Mutations in a minibinder directed at an HxlR-type helix-turn-helix protein

The target was an HTH hxlR-type domain-containing protein from Lactobacillales, modelled with this sequence: MKEYNIGIEASLDVISGKWKPLILCYIGIGINRNGELLRKIPHISQKVLTEQLKQLINDDILKRTVINEKPLHVEYSFTDYGESLRKILLSLCHWGEIHIDHMNQANDYGVVDVSLFK

The starting design was a minibinder of 93 residues: MSPERQRLLEILTEVTVEALRERGVDTDEIRDELRALFARHLERHAEPGLHLPRTLRIVVGDVMMDRDWDVAMSMYLDAGAIVERVRERLAAS

Folding the sequences together gives this model.
Amino acid sequence: MKEYNIGIEASLDVISGKWKPLILCYIGIGINRNGELLRKIPHISQKVLTEQLKQLINDDILKRTVINEKPLHVEYSFTDYGESLRKILLSLCHWGEIHIDHMNQANDYGVVDVSLFK
Amino acid sequence: MSPERQRLLEILTEVTVEALRERGVDTDEIRDELRALFARHLERHAEPGLHLPRTLRIVVGDVMMDRDWDVAMSMYLDAGAIVERVRERLAAS
Repeated sequence: MKEYNIGIEASLDVISGKWKPLILCYIGIGINRNGELLRKIPHISQKVLTEQLKQLINDDILKRTVINEKPLHVEYSFTDYGESLRKILLSLCHWGEIHIDHMNQANDYGVVDVSLFK
Repeated sequence: MSPERQRLLEILTEVTVEALRERGVDTDEIRDELRALFARHLERHAEPGLHLPRTLRIVVGDVMMDRDWDVAMSMYLDAGAIVERVRERLAAS
């Protein structure tokens, strides 16, 4: 049983980590098979990818659909519930780009070199 | 705006419009907005060529978030490839 102070903690439990946000972004644009995701996401192992997908299914964000059994063809997609998270992910990506640009502008235009204050 | 930055603005806008059209977007009503936003963002950095994928993502996000989430995300993930088209066209011009 999990207890949270506010809902942001639950959101982070669902999407935090090195891989889950990237997996969800790729699935949202139709990159939705295990082999495709493995090729698109640098440095992720097959074992880790499978584990991350299982966790997202357990949280009811994704569903796994067998398209064909012979040869095996499996696709991952958002559940109806998980679709609302897609919109949040895009907003978070957009804010992240703005934040990186903000920090880069400060560095590009003569922001004090922090190494001088060690 | 310098002639070099003006050329970058034109090519960046043109290639971004092409990428949106490839994704099924009718760009006629948004082209001027895209160009204006790109112009503002290119002024933010001394070397804007170092920040093009991020600039593209911010501008496309600003225009497309209310119009088509799937296109906006697709452009985000493909931003590097789209910027390479910009660089190739700059080199050819």

The site was mostly helical. On the target, Cys25, Tyr26, Ile29, Leu90 and Cys93 formed a largely nonpolar patch, and the stretch from Arg86 to Asp101 ran from basic residues, through His94, to acidic ones. Helix 4 of the binder covered the patch with Trp69, Ala72, Met73, Tyr76 and Leu77, while binder Arg44, Arg54 and Arg57 formed salt bridges with target Glu97 or Asp101.

All structures and binding outcomes here were computational estimates, and none was measured. Each candidate was made by mutating the parent, the best binder up to that point, and was compared with it.

1. Arg54→Glu + Met73→Asn + Leu77→Ala was predicted to impair binding severely. In the parent, Arg54 paired with target Glu97, while Met73 and Leu77 lay against target Cys25 and Ile29. The candidate could not be placed reliably on the target. Charge repulsion and the loss of nonpolar surface were both plausible causes, but their shares could not be separated.

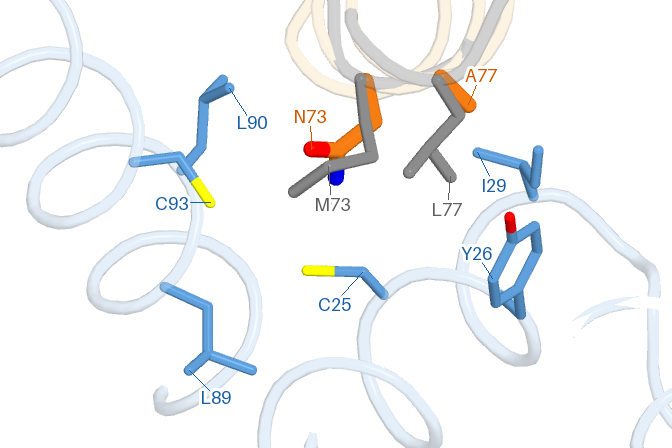
Met73→Asn and Leu77→Ala, overlaid on the parent's pose, with old side chains in gray, new ones in orange and target residues, including Cys25, Tyr26 and Ile29, in blue. Only one of the repeated predictions is pictured each time, with dashes for its possible hydrogen bonds; the discussion ignores those that don't recur across predictions.

2. His51→Phe + Gly61→Pro outperformed the starting design in silico and became the parent. In helix 3, Phe51 exchanged a hydrogen bond to target Asp108 for nonpolar contact with target Val114. Pro61 rested against target His94, which glycine had only grazed. Binder Tyr76 also left that histidine and gained a hydrogen bond to target Glu97. Proline often strains a helix, but the added packing at the two positions may have outweighed any such cost.

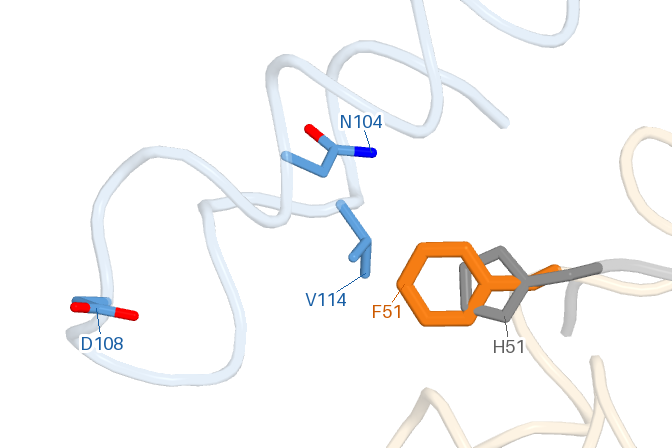
His51→Phe beside target Asn104, Asp108 and Val114.

3. Pro61→Tyr + Trp69→Tyr was predicted to be very harmful, and no dependable complex emerged. Binder Trp69 had lain across target Arg86, Lys87 and Leu90 and donated a hydrogen bond to the lysine's backbone. Tyrosine may have been unable to reproduce the fit of the indole ring, or may have been too bulky to replace proline against target His94.

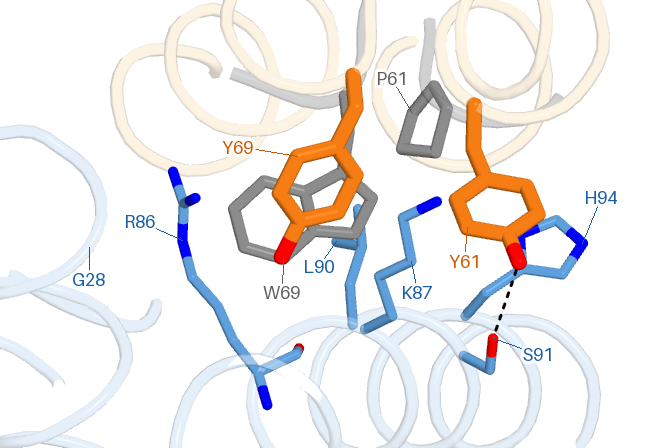
Trp69→Tyr and Pro61→Tyr with target Arg86, Lys87, Leu90 and His94.

4. Arg44→Lys + Leu50→Ile + Met65→Tyr + Met73→Phe underperformed badly in silico, leaving the binding geometry uncertain. Binder Arg44 had paired with target Asp101, and binder Leu50 had made little contact. Both methionines had fitted around target Leu90, so rigid rings may have crowded a surface that suited flexible chains, although no single mutation could be blamed.

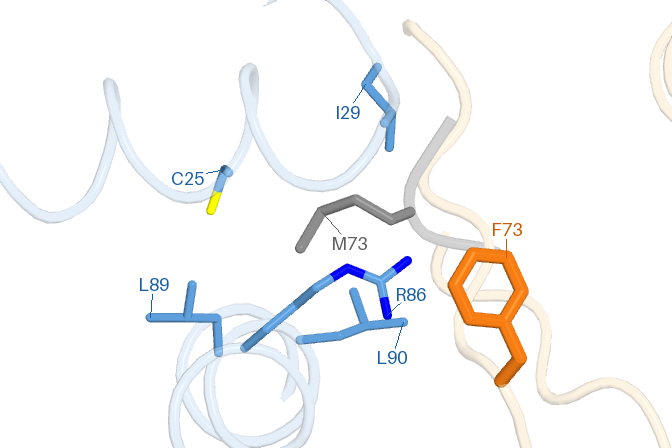
Met73→Phe, overlaid on the parent's pose, near target Cys25, Ile29, Leu89 and Leu90.

5. Arg57→Met + Tyr76→Phe was predicted to impair binding. Both original residues had engaged target Glu97, the arginine through a salt bridge and the tyrosine through a hydrogen bond. The replacements kept much of the bulk but lacked the polar groups, which probably left the carboxylate short of partners. The model was too uncertain to show new contacts.

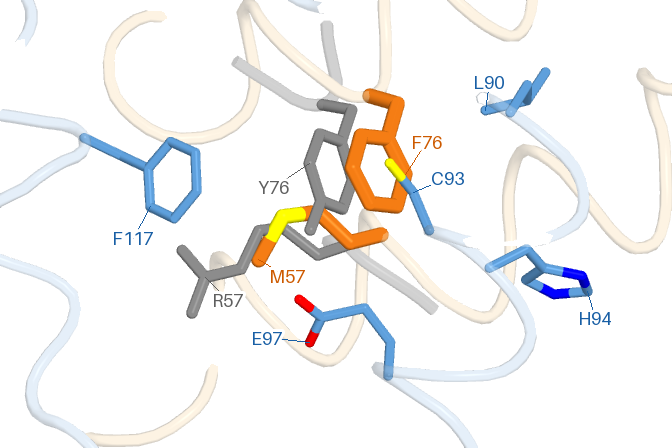
Tyr76→Phe and Arg57→Met with target Leu90, Cys93, His94 and Glu97.

6. Pro53→Val + Asp62→Glu was predicted to be helpful, and both mutations were carried forward. The contacts offered little explanation: position 53 lost a glancing approach to target Lys118, and Glu62, like the aspartate, only brushed target His94. Both new residues suit a helix better than those they replaced, so helix 3 may have been steadied.

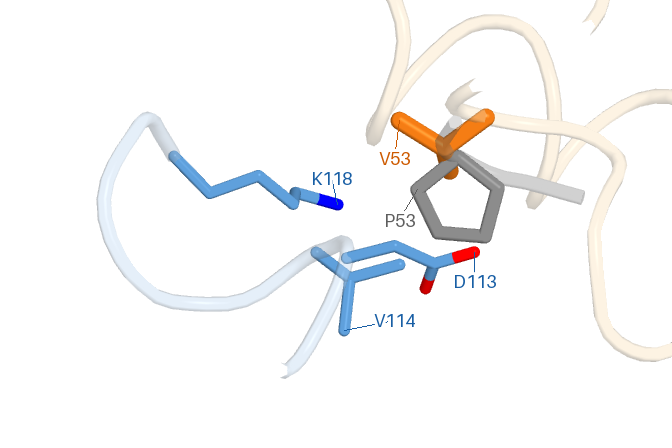
Pro53→Val near target Asp113, Val114 and Lys118.

7. The single mutation Gly49→Asp was predicted to improve binding and was retained. Neither residue at this loop position made lasting contact with the target. The benefit was presumably indirect, perhaps arising from a less flexible loop or the added charge.

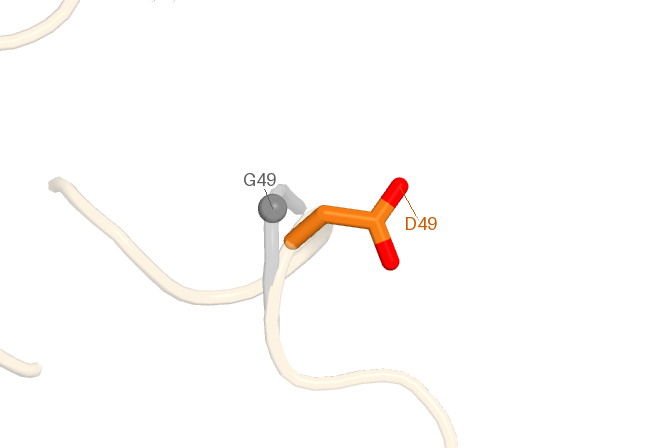
Gly49→Asp, with no target residue near enough to be drawn.

8. With Leu50→Gly + Asp70→Arg, the candidate underperformed in silico. Binder Asp70 had formed a salt bridge with target Arg86, whereas Arg70 found no steady partner, and position 50 had none before or after. The binder shifted, losing contacts from Pro61, Met65 and Trp69 to target Leu90, His94 and Lys87, respectively. These losses may together have explained the decline.

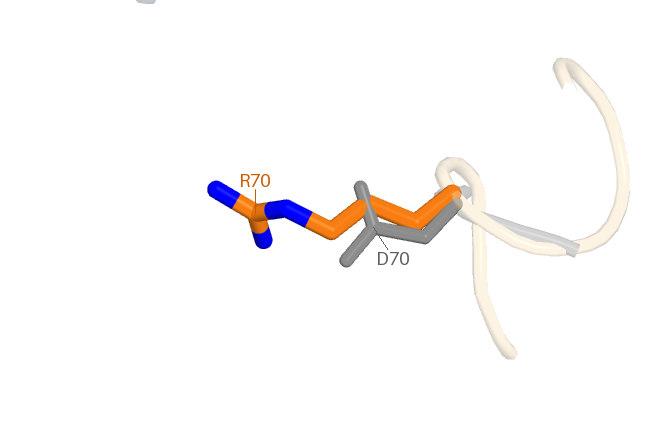
Asp70→Arg, with the parent overlaid on the candidate's pose and no target residue near enough to be drawn.

9. Leu52→Ala + Tyr76→Arg was predicted to impair binding greatly, and gave no trustworthy pose. Binder Tyr76 had combined packing against target Leu90 and Cys93 with its hydrogen bond to target Glu97. Arginine could in principle pair with that glutamate, but may have been a poor substitute for the ring. Binder Leu52 lay outside the interface, though shortening it could have disturbed the fold.

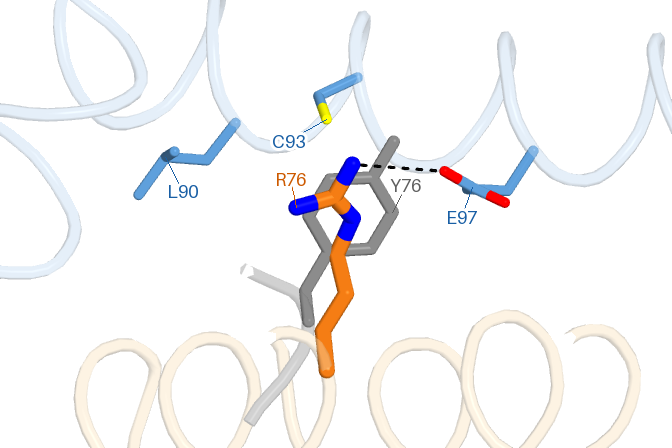
Tyr76→Arg beside target Leu90, Cys93 and Glu97.

10. Leu50→Gly + Asp70→Arg + Val71→Ala outperformed the parent in silico, and all three mutations were kept. Arg70 now lay against target Ile29, despite the like charge of target Arg86 nearby. Binder Asp66 gained a salt bridge with target Lys87, and the hydrogen bond from binder Trp69 moved to the backbone of target Arg86. Only Val71→Ala distinguished this candidate from candidate 8, so it made the difference in this background. Since Ala71 had no steady target contact, the smaller side chain may have acted by letting helix 4 settle differently.

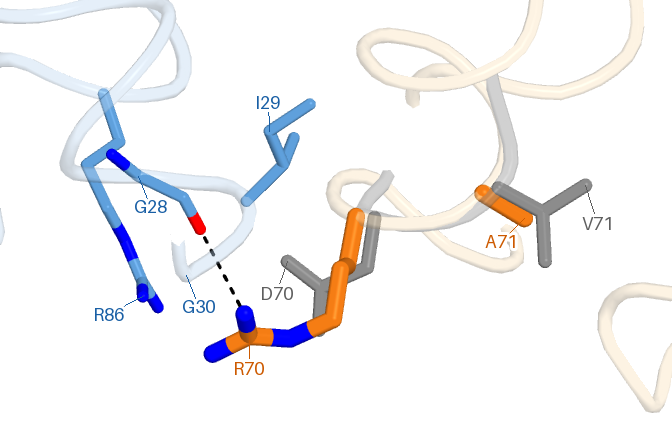
Asp70→Arg and Val71→Ala near target Gly28, Ile29, Gly30 and Arg86.

11. Arg44→Lys + Ile58→Val + Glu62→Asp was predicted to be harmful. Lys44 preserved the salt bridge with target Asp101, Val58 still met target His94, Glu97 and Ile98, and Asp62 remained at the edge of that histidine. The contacts therefore did not explain the result, although three shorter side chains may have fitted less closely.

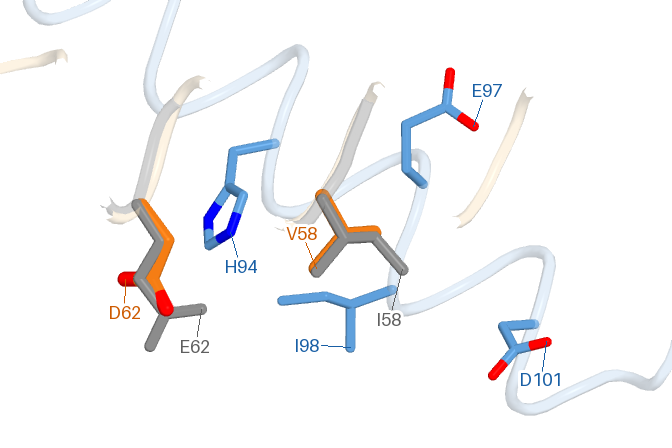
Ile58→Val and Glu62→Asp with target His94, Glu97, Ile98 and Asp101.

12. Arg40→Glu, on its own, underperformed in silico. This helix 2 position had no persistent target contact with either charge. Nevertheless, binder Pro61 lost contact with target Leu90, and binder Trp69 lost both its packing against target Gly28 and its hydrogen bond to target Arg86. The charge reversal apparently acted at a distance.

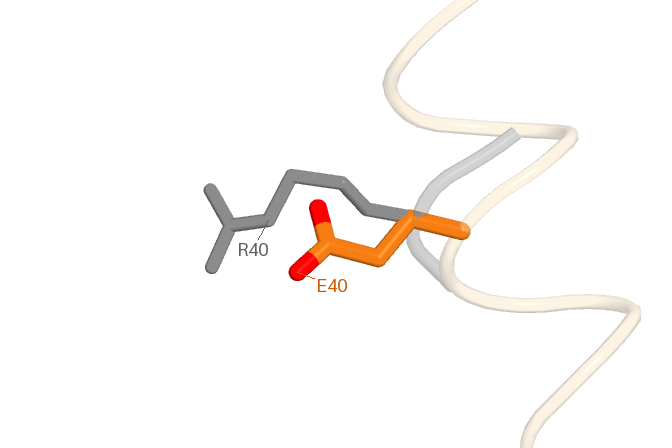
Arg40→Glu, with no target residue within drawing range.

13. His45→Asn + Arg57→Lys was predicted to impair binding. Lys57 maintained the salt bridge with target Glu97. Asn45, however, lost the histidine's hydrogen bond to target Asp101, and neighbouring binder Arg44 lost its salt bridge to the same residue. Release of this loop seemed the likelier cause, though neither mutation was tested alone.

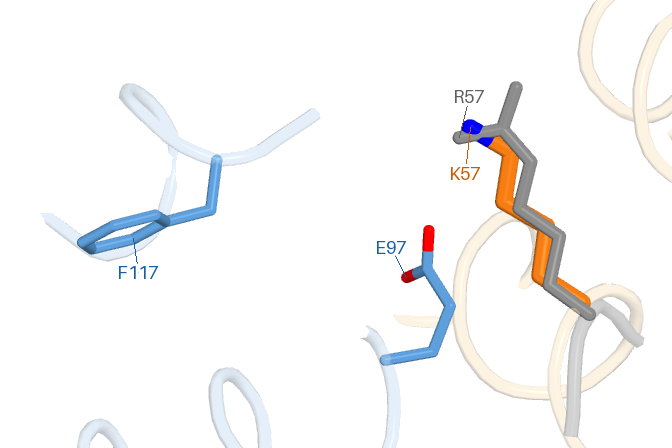
Arg57→Lys beside target Glu97 and Phe117.

14. Val17→Asp + His45→Lys + Ala46→Pro + Met65→Gln was predicted to improve binding, and this candidate became the parent. Position 45 again gave up target Asp101, but the pose shifted and the loop found new partners: Lys45 met target Gln105, Pro46 rested on target Leu116, and binder Glu47 hydrogen-bonded to target Asn104, though close to the like charge of Asp101. In helix 3, Gln65 kept contact with target Leu90 and added a hydrogen bond to target Ser91, suiting a partly polar surface. Asp17 stayed off the interface. The gain could be credited only to the set.

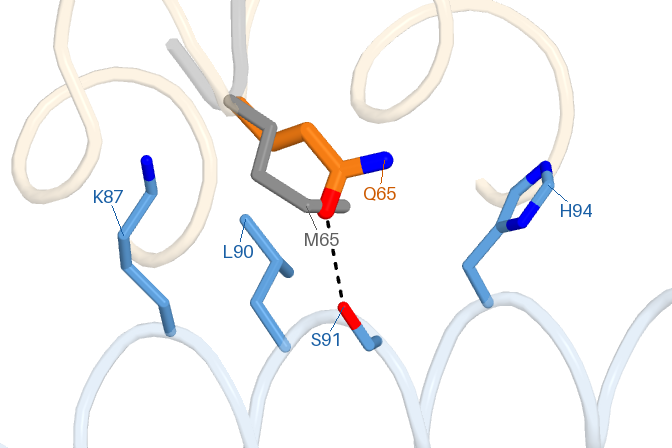
Met65→Gln with target Lys87, Leu90, Ser91 and His94.

15. Arg57→Asn + Ile58→Gln underperformed by a wide margin in silico, with no reliable placement on the target. Asparagine lacked the reach and charge with which Arg57 had engaged target Glu97, and glutamine introduced a polar amide where Ile58 had met target Ile98. Either change could have loosened helix 3 from the site.

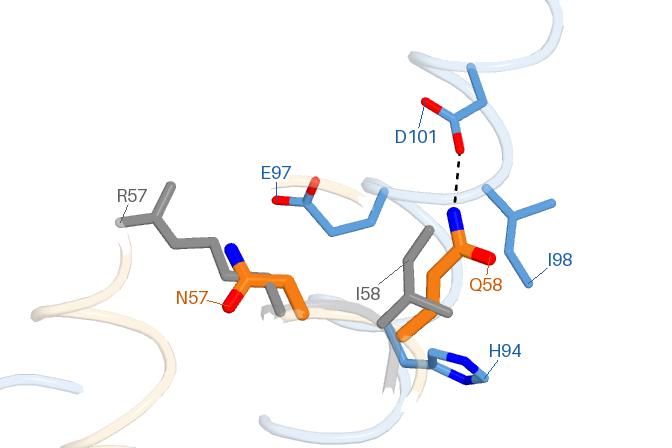
Ile58→Gln and Arg57→Asn near target His94, Glu97, Ile98 and Asp101.

16. Glu4→Gly + Leu42→Phe + Tyr76→Asp was predicted to be strongly harmful, and its contacts could not be assigned. Aspartate at position 76 removed the ring that had covered target Cys93 and may have repelled target Glu97. The loss of Glu4, which had lain against target Phe117, or extra bulk at position 42 in helix 2 could also have contributed.

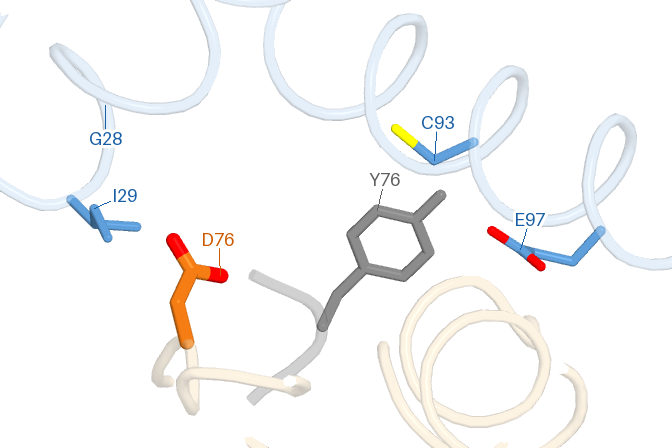
Tyr76→Asp, overlaid on the parent's pose, with target Gly28, Ile29, Cys93 and Glu97.

Candidate 14 was the best overall, combining the mutations of candidates 2, 6, 7, 10 and 14. It far outperformed the starting design in silico, and its interface was modelled with confidence.

Its sequence was: MSPERQRLLEILTEVTDEALRERGVDTDEIRDELRALFARHLERKPEPDGFLVRTLRIVVPEVMQDRDWRAAMSMYLDAGAIVERVRERLAAS

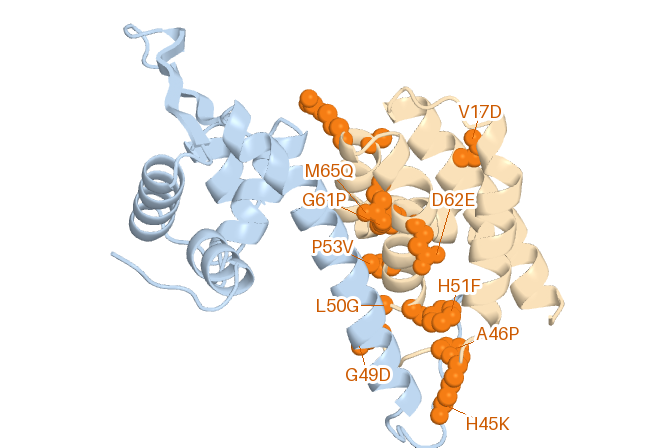
The final complex, with the target in pale blue, the binder in pale orange and side chains that differ from the start as orange spheres.

The predictions favored a binder that covered the target's nonpolar patch with a broad indole at Trp69 and aliphatic side chains at Met73 and Leu77, while Ile58 and Pro61 fitted against target Ile98 and His94. They also favored surrounding target Glu97 with positive charges at binder positions 54 and 57 and the hydroxyl-bearing ring of Tyr76. Around this core, binder Arg44, Glu62, Gln65 and Asp66 supplied polar partners for target Asp101, His94, Ser91 and Lys87, respectively, and binder Leu8, Pro46 and Phe51 gathered around target Leu116.

The predictions disfavored acidic residues facing target Glu97, small or polar replacements at the nonpolar anchors, and new aromatic bulk at binder positions 61, 65 and 73, although these lessons came from combined mutations. Positions outside the interface mattered too: the models preferred aspartate to glycine at 49 and arginine to glutamate at 40, and favored Gly50 with Arg70 only when Ala71 accompanied them.